# Designing a minibinder for a bacterial isomerase

The binder covers the edge and one face of a β-sheet in bacterial 5-carboxymethyl-2-hydroxymuconate isomerase. Tryptophans and leucines make much of this surface hydrophobic, with charged residues and a tyrosine-bearing loop nearby.

Target sequence: MPHLILEGPTDFSSAVTGIHTEARRWGRAVLKTEGWWSRSDAGALLFEGVIVEFSRALHPLALVAPHHGDTSVRLWPYIDIERTHAVQRWLALIAADLQNGGAGVLKKTNIPDEILHGLEFKKGHVLSSGVRRPYA

Starting binder, 63 residues: MKKELVIKALKIIFEAGNEKFSGTFIPAKGANIKSMAKRLKKVAQKMPGLSKEDKKEFAKIVK

Backbone model:
Amino acid sequence: MPHLILEGPTDFSSAVTGIHTEARRWGRAVLKTEGWWSRSDAGALLFEGVIVEFSRALHPLALVAPHHGDTSVRLWPYIDIERTHAVQRWLALIAADLQNGGAGVLKKTNIPDEILHGLEFKKGHVLSSGVRRPYA
Amino acid sequence: MKKELVIKALKIIFEAGNEKFSGTFIPAKGANIKSMAKRLKKVAQKMPGLSKEDKKEFAKIVK
């Protein structure tokens, strides 16, 4: 399951100020965050996405929620869609946008480095010198 | 489909997922009620752990 872990708890009211809702291109794909839902009790977010590639649209959901003192950004597993590189890139864009709104540094992810290429992440500062993986 | 019904459907599936909190997802910026309802149709077919009563109520909502 594609996911990213951001260090520490997240203030979601602040973090959503960093979300970009305009369509963004990545190669042949168009990636768009259409909007989100907020959970009233725990400060979780549910993001609606549209991914267009090869004249085909995918409609993922991403759940952002607390995870053992950290913040998880993950593809919601019960939507049966193909987990393409473009869908994974969209998930990574959500994480980067949340950082622009104050979410913590990227602690870990299972998204391949080639999909992350060109995204500006604040990675763990202790690990940022030479441990960042800006692989092409 | 009415906003309140989509909110209820989301609550059903997240409580069935053994969430520790009984929170409710409420639409925020750019949320699309019709689009979410369409996505939720596909969820009901895939989600284990829904009770028979919850599946019936969920299916009525997203019909």
């Amino acid at each position: 399951m594609p996911h990213l872990i951001l260090e520490g708890p997240t203030d979601f009211s602040s973090a959503v100020t960093g979300i970009h809702t305009e369509a963004r291109r990545w190669g042949r794909a168009v990636l768009k965050t259409e909007g989100w839902w907020s959970r009233s009790d725990a400060g979780a977010l549910l993001f609606e996405g549209v991914i267009v590639e090869f004249s085909r649209a995918l409609h993922p959901l991403a759940l952002v929620a607390p995870h053992h003192g950290d913040t998880s950004v993950r593809l919601w597993p019960y939507i049966d869609i193909e987990r393409t590189h473009a869908v994974q890139r969209w998930l990574a864009l959500i994480a980067a946008d949340l950082q622009n709104g104050g979410a913590g540094v990227l602690k870990k992810t299972n998204i391949p480095d080639e999909i992350l290429h060109g995204l500006e992440f604040k990675k763990g500062h202790v690990l940022s010198s030479g441990v960042r993986r800006p692989y092409a | 489909m009415k906003k309140e019904l989509v909110i209820k459907a989301l609550k059903i599936i997240f409580e069935a997922g053994n969430e520790k909190f009984s929170g409710t997802f409420i639409p925020a910026k750019g949320a699309n009620i019709k689009s979410m309802a369409k996505r939720l149709k596909k969820v009901a077919q895939k989600m284990p752990g829904l009770s028979k009563e919850d599946k019936k109520e969920f299916a009525k909502i997203v019909k």

The binder's strand, residues 24 to 29, forms backbone hydrogen bonds with target Trp36, Ser38 and Ser40. Its first two helices cover target Trp37 and Trp76, and a loop links the first helix to the strand. All structures here are predicted, and every verdict on binding is computed from them rather than measured.

## The strand and its flanking loops

Problem: What happens when F14M in the binder's first helix joins T24I and I26E in its strand?

Solution: The combination is predicted to be neutral, so the starting design stays. Met14 keeps target Leu63 and Trp76 but loses Leu46. Both strand positions retain their backbone pairing with the target, which may explain why such different side chains are tolerated.

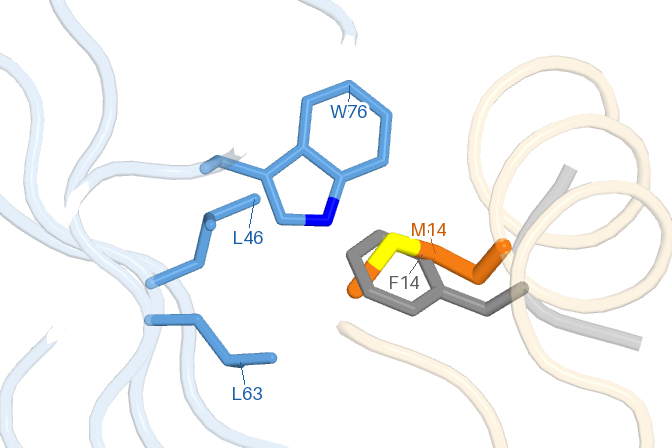
F14M near target Leu46, Leu63 and Trp76, with the old side chain gray, the new one orange and target residues blue. These views use one predicted model apiece and draw its polar contacts as dashes; the text follows the consensus of the predictions, so the two can differ.

Problem: How does the binder fare with I7Q in the first helix and F21N and G30I in the loops?

Solution: Predicted binding is much weaker. Positions 7 and 21 remain marginal to the interface, while Ile30 now presses against target Thr21 and Gly35, and binder Asn32 loses its hydrogen bond to target Glu48. Replacing flexible glycine may distort the loop, though no change is tested alone.

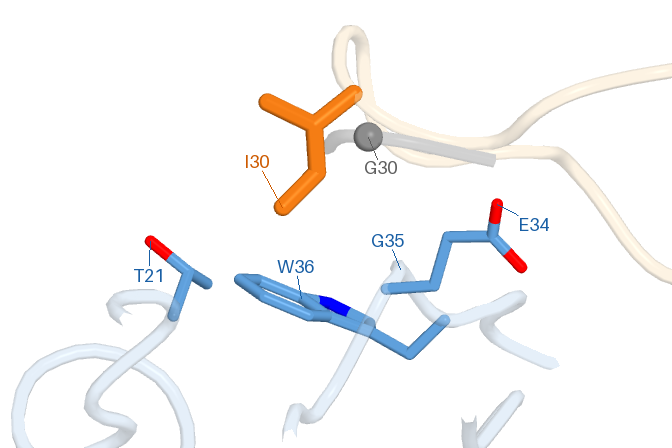
G30I beside target Thr21, Glu34, Gly35 and Trp36.

Problem: What does F21H do by itself, in the loop before the strand?

Solution: It is predicted to be beneficial and is carried forward. Phe21 only grazes target Arg39, whereas His21 also brushes Leu63, Ala65 and Pro66. Binder Leu10 gains target Leu46 and Trp76, and binder Ile13 gains target Tyr78. The smaller, more polar ring may let the binder settle differently.

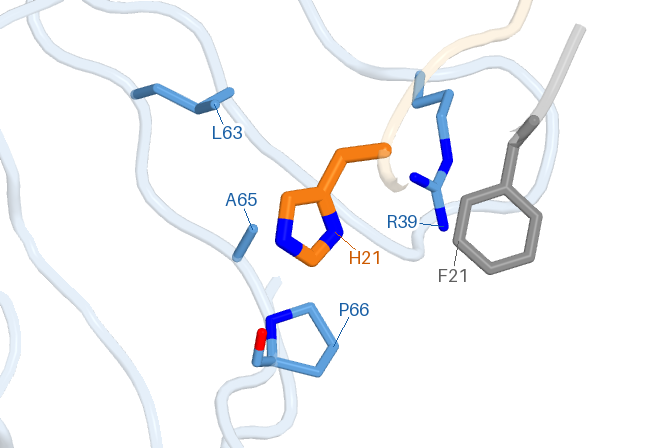
F21H near target Arg39, Leu63, Ala65 and Pro66, with the old binder laid onto the new pose.

## The helices over the sheet

Problem: Does trimming the second helix with V43A matter?

Solution: The change is predicted to be neutral and is not kept. Val43 rests against target Tyr78 and Ile79, while alanine scarcely reaches Tyr78, so this packing appears dispensable.

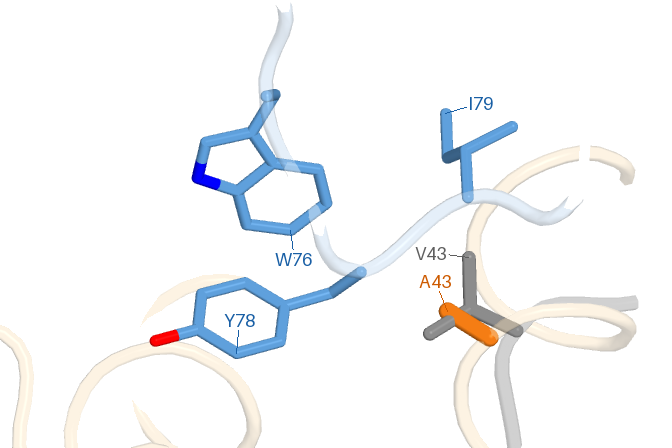
V43A opposite target Trp76, Tyr78 and Ile79.

Problem: What follows from I13W and R39K in the helices, with A31Y in the loop after the strand?

Solution: This mutant is predicted to be strongly deleterious. Trp13 trades packing against target Trp76 and Tyr78 for Leu61 and Ile79. Tyr31 and Lys39 both engage target Glu48, but the arginine's hydrogen bonds to the target backbone disappear. Binder Phe25 loses target Ser38 and Ala44, suggesting that the added bulk disturbs the fit.

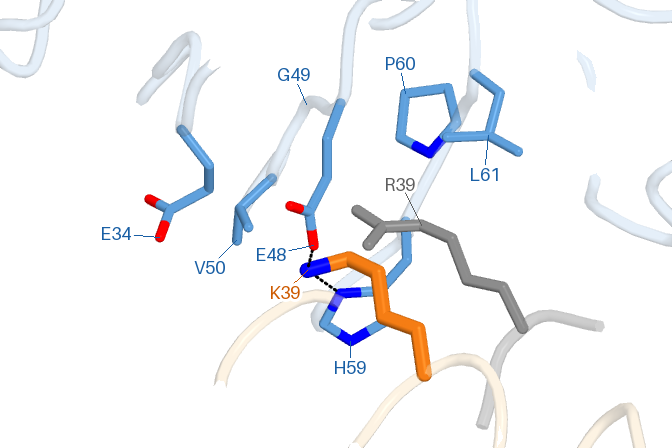
R39K among target Glu34, Glu48, Gly49, His59 and Leu61.

Problem: How does F14M behave alongside the strand change T24N?

Solution: Predicted binding is about level with the best design so far, and neither change is kept. Met14 holds target Trp76 but releases Leu63. Asn24 preserves the backbone bond to target Ser40, which needs no particular side chain.

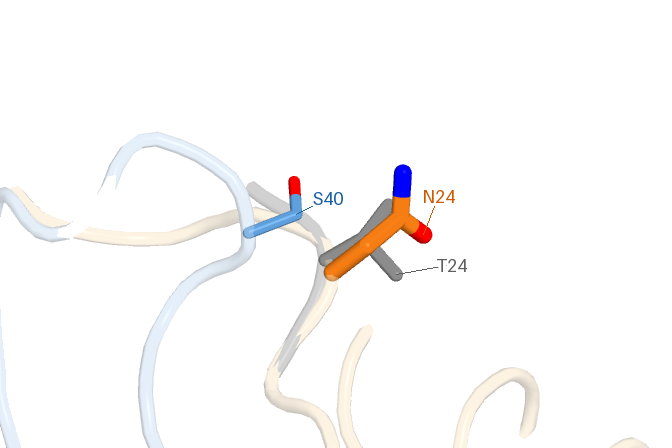
T24N next to target Ser40.

Problem: And what of F14M alone?

Solution: It is predicted to be neutral and is set aside. Methionine again meets target Trp76 without Leu63, so a flexible hydrophobic chain seems an adequate substitute for the ring.

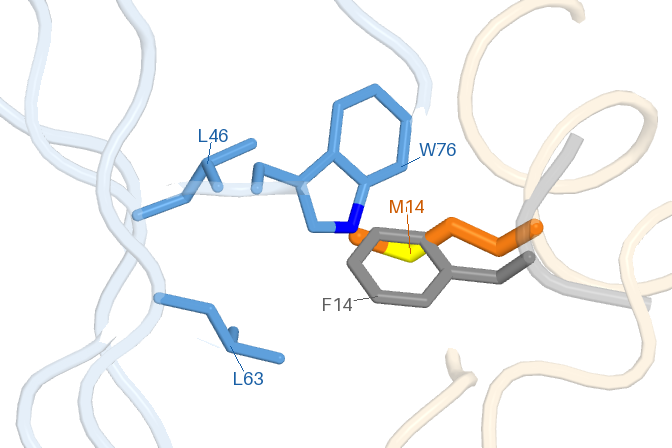
F14M with target Leu46, Leu63 and Trp76.

## The loops and their neighbors

Problem: What is the effect of H21Y in the loop with L40W in the second helix?

Solution: Predicted binding falls sharply. Tyr21 lies more closely against target Leu63 and Ala65 than histidine does, and Trp40 extends beyond target Trp76 to Leu61 and Ile79. Binder Leu10 loses target Leu46, and binder Val43 loses its packing too. Either larger ring could be crowding its neighbors.

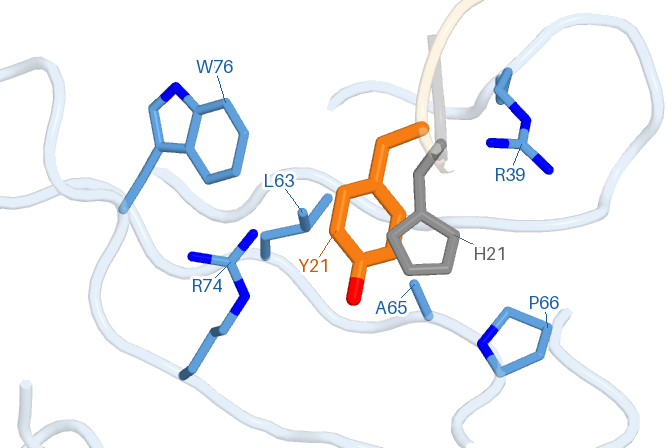
H21Y near target Arg39, Leu63, Ala65 and Pro66.

Problem: What comes of pairing E19D in the loop with A28Q in the strand?

Solution: Predicted binding is stronger, and both changes join His21 in the best design so far. Where Glu19 only skims the surface, the shorter Asp19 sits against target Tyr78 and hydrogen-bonds to it. Gln28 keeps the backbone bond to target Trp36 and extends its packing to Trp37 and Ser38. Either or both could account for the gain.

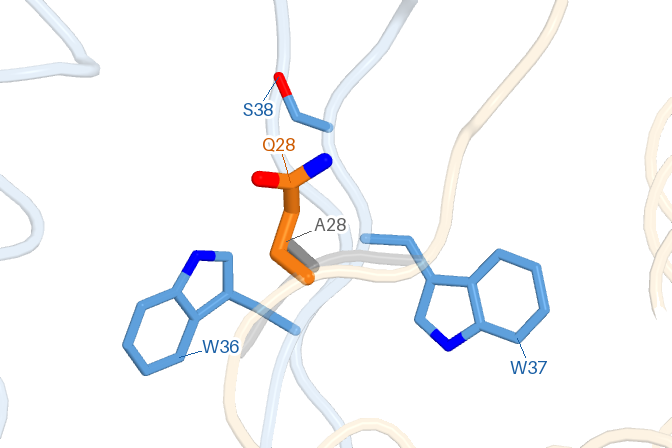
A28Q along target Trp36, Trp37 and Ser38.

Problem: How do the helix changes F14M and I33L fare with K20P in the loop?

Solution: Together they are predicted to be beneficial, and all are kept. Position 14 exchanges target Leu63 for Tyr78 while holding Trp76, and Leu33 covers target Trp37 as isoleucine does. Pro20 makes no lasting contact, but its neighbor His21 gains a hydrogen bond to the backbone of target Pro66. Proline may steady the loop, although its effect is not isolated.

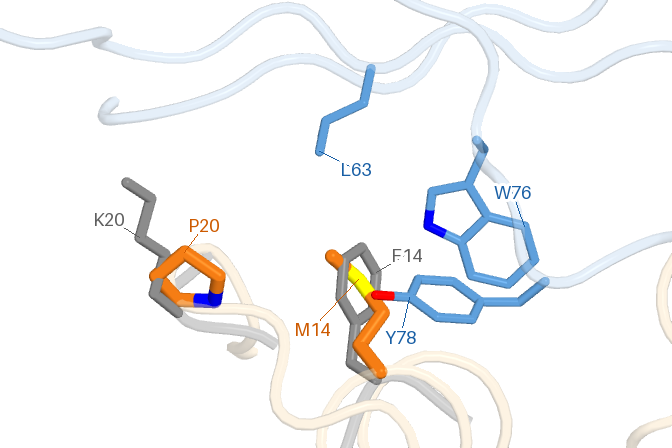
F14M and K20P, shown with target Leu63, Trp76 and Tyr78.

## The strand and the second helix

Problem: What do T24N in the strand and R39K in the second helix do together?

Solution: The pair is predicted to be neutral and is not adopted. Asn24 still pairs with target Ser40. Lys39 stays against target His59 and Leu61 but gives up arginine's backbone-directed hydrogen bonds and its salt bridge to Glu34. This tolerance points toward I13W or A31Y as the cause of the earlier loss.

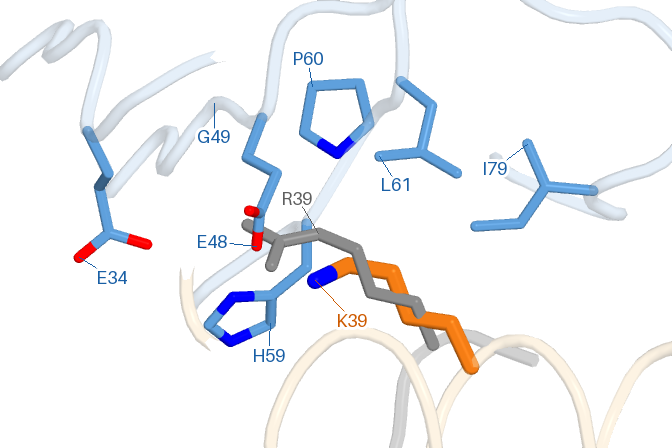
R39K with target Glu34, His59, Leu61 and Ile79.

Problem: How does the interface respond to F25Y in the strand and M36F in the second helix?

Solution: Predicted binding is weaker. Phe25 nestles among target Trp37, Ala44, Leu45, Leu46 and Leu63, and tyrosine loses Leu45 and Leu63. Phe36 keeps methionine's partners and adds target Leu46. A hydroxyl may suit this hydrophobic site poorly, or the rigid ring at 36 may crowd it.

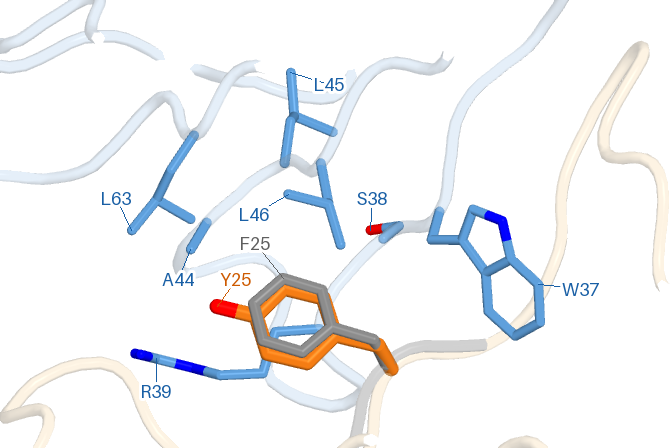
F25Y amid target Trp37, Ala44, Leu45, Leu46 and Leu63.

Problem: What about F25V, combined with S35Y in the second helix?

Solution: The mutant is predicted to be highly deleterious. Val25 reaches only target Trp37, and the first helix rearranges its contacts. Position 35 hardly meets the target before or after, so the missing phenyl ring is the likelier cause.

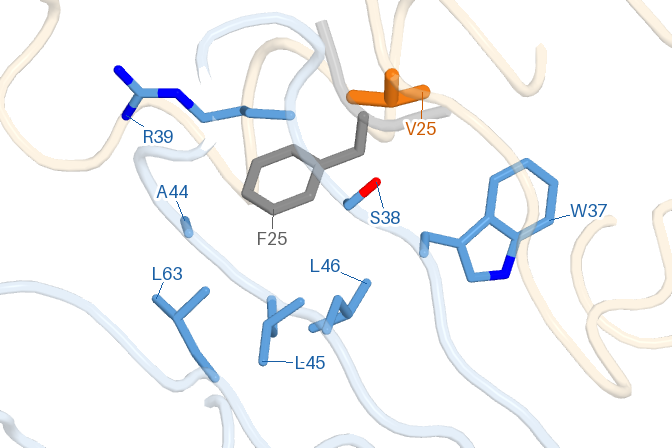
F25V amid target Trp37, Ala44, Leu45, Leu46 and Leu63.

## Around target Pro66 and Tyr78

Problem: What happens if D19E, H21F and Q28A restore their starting residues?

Solution: Predicted binding is far weaker. Glu19 keeps aspartate's salt bridge to target Arg74 but loses Tyr78. Phe21, lacking ring nitrogens, cannot make histidine's hydrogen bond to target Pro66, and Ala28 touches only target Trp36. This agrees with the earlier gains without separating their contributions.

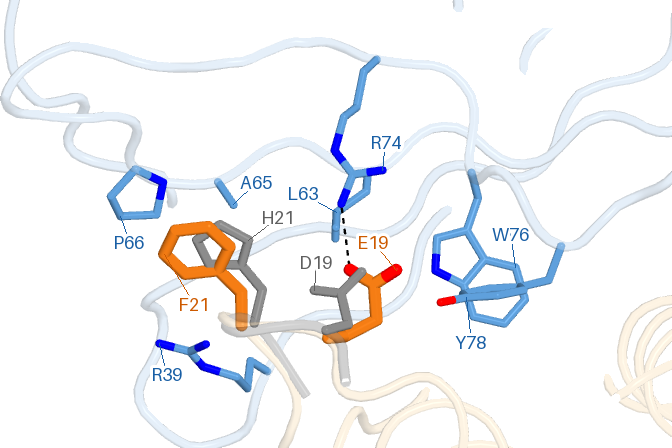
H21F and D19E near target Leu63, Pro66, Arg74 and Tyr78.

Problem: How does M14Y alone affect the design?

Solution: This first-helix change is predicted to be strongly deleterious. Tyr14 keeps target Trp76 and Tyr78 and even hydrogen-bonds to Trp76. However, binder His21 loses target Pro66, and binder Phe25 loses target Leu63. Since phenylalanine is tolerated in earlier designs, the extra hydroxyl may be what displaces them.

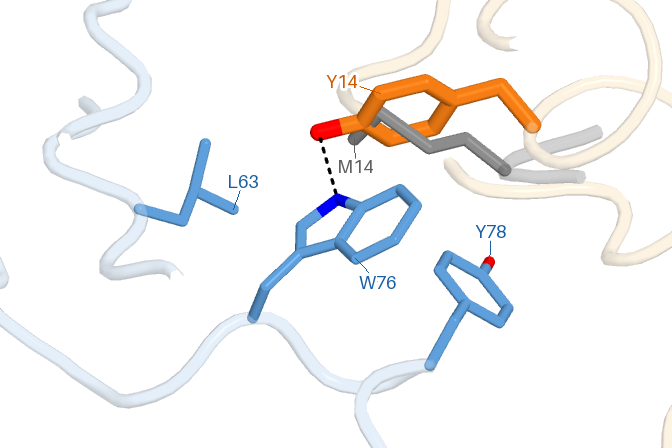
M14Y beside target Leu63, Trp76 and Tyr78.

## Around target Glu34 and His59

Problem: What results from R39K with S51T in a loop and I61L in the third helix?

Solution: Predicted binding is essentially unchanged, and the best design so far stands. Lys39 forms salt bridges with target Glu34 and Glu48, perhaps offsetting arginine's lost hydrogen bonds. Positions 51 and 61 have no stable contact with the target.

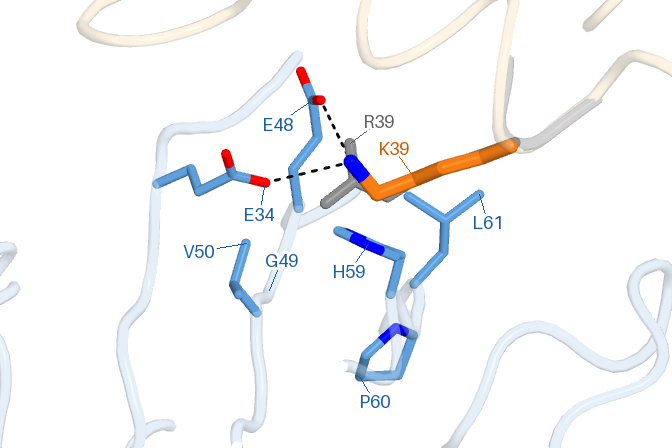
R39K near target Glu34, Glu48, His59 and Leu61.

Problem: Does V62L in the third helix make a difference when combined with T24N and R39K?

Solution: The trio is predicted to be neutral and is left behind. Asn24 keeps its bond to target Ser40, Lys39 lies against target His59, Leu61 and Ile79, and Leu62, like valine, stays off the interface.

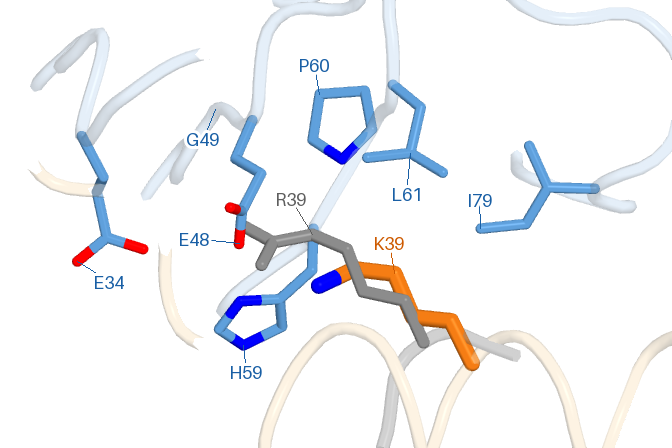
R39K beside target Glu48, His59, Leu61 and Ile79.

Problem: What is the effect of G17I in the first helix with L33F and R39N in the second?

Solution: The combination is predicted to be deleterious. Short, uncharged Asn39 loses all of arginine's partners and reaches only target Ile79. Ile17 moves onto target Trp76 and Tyr78 as binder Leu10 and Ile13 lose that tryptophan, while Phe33 remains on target Trp37. Lost reach, lost charge and added bulk are all plausible causes.

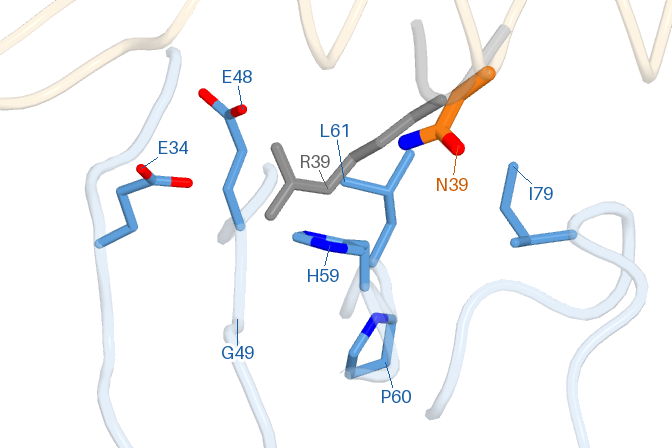
R39N among target Glu34, Glu48, His59, Leu61 and Ile79.

## What this surface wants from a binder

The best design overall carries F14M, E19D, K20P, F21H, A28Q and I33L. Its interface is modelled with confidence, and its predicted binding is much stronger than that of the start.

Final sequence: MKKELVIKALKIIMEAGNDPHSGTFIPQKGANLKSMAKRLKKVAQKMPGLSKEDKKEFAKIVK

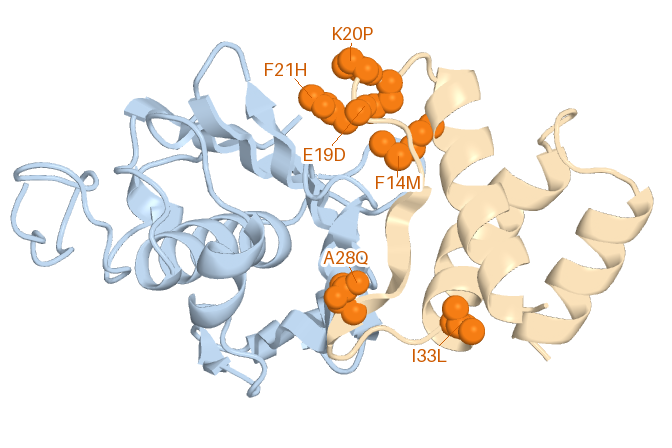
The final complex, with the target pale blue, the binder pale orange and side chains that differ from the start as orange spheres.

The predictions favor a binder strand paired with target Trp36, Ser38 and Ser40, with binder Phe25 filling the adjacent hydrophobic site. Strand positions 24 and 26 tolerate the substitutions tried, while Gln28 offers extra packing. Nonaromatic hydrophobic side chains at binder positions 6, 10, 13, 14, 33, 36 and 40 cover target Trp37, Trp76 and Tyr78, with phenylalanine also accepted at 14 in earlier designs.

In the binder's loop, the predictions favor the small polar ring of His21 near target Pro66, the only gain traced to a single change. Asp19 and Pro20 are supported as members of combinations. Binder position 39 appears to suit a long, positively charged side chain, either arginine or lysine.

The clearest thing to avoid is tyrosine at 14. Predicted binding also weakens in combinations that replace Phe25, put other residues in place of His21, or add bulk at binder positions 13, 17, 30, 31, 33, 36 or 40. On this surface, a new contact often comes at the expense of existing ones, and the predictions favor side chains that leave the neighboring packing intact.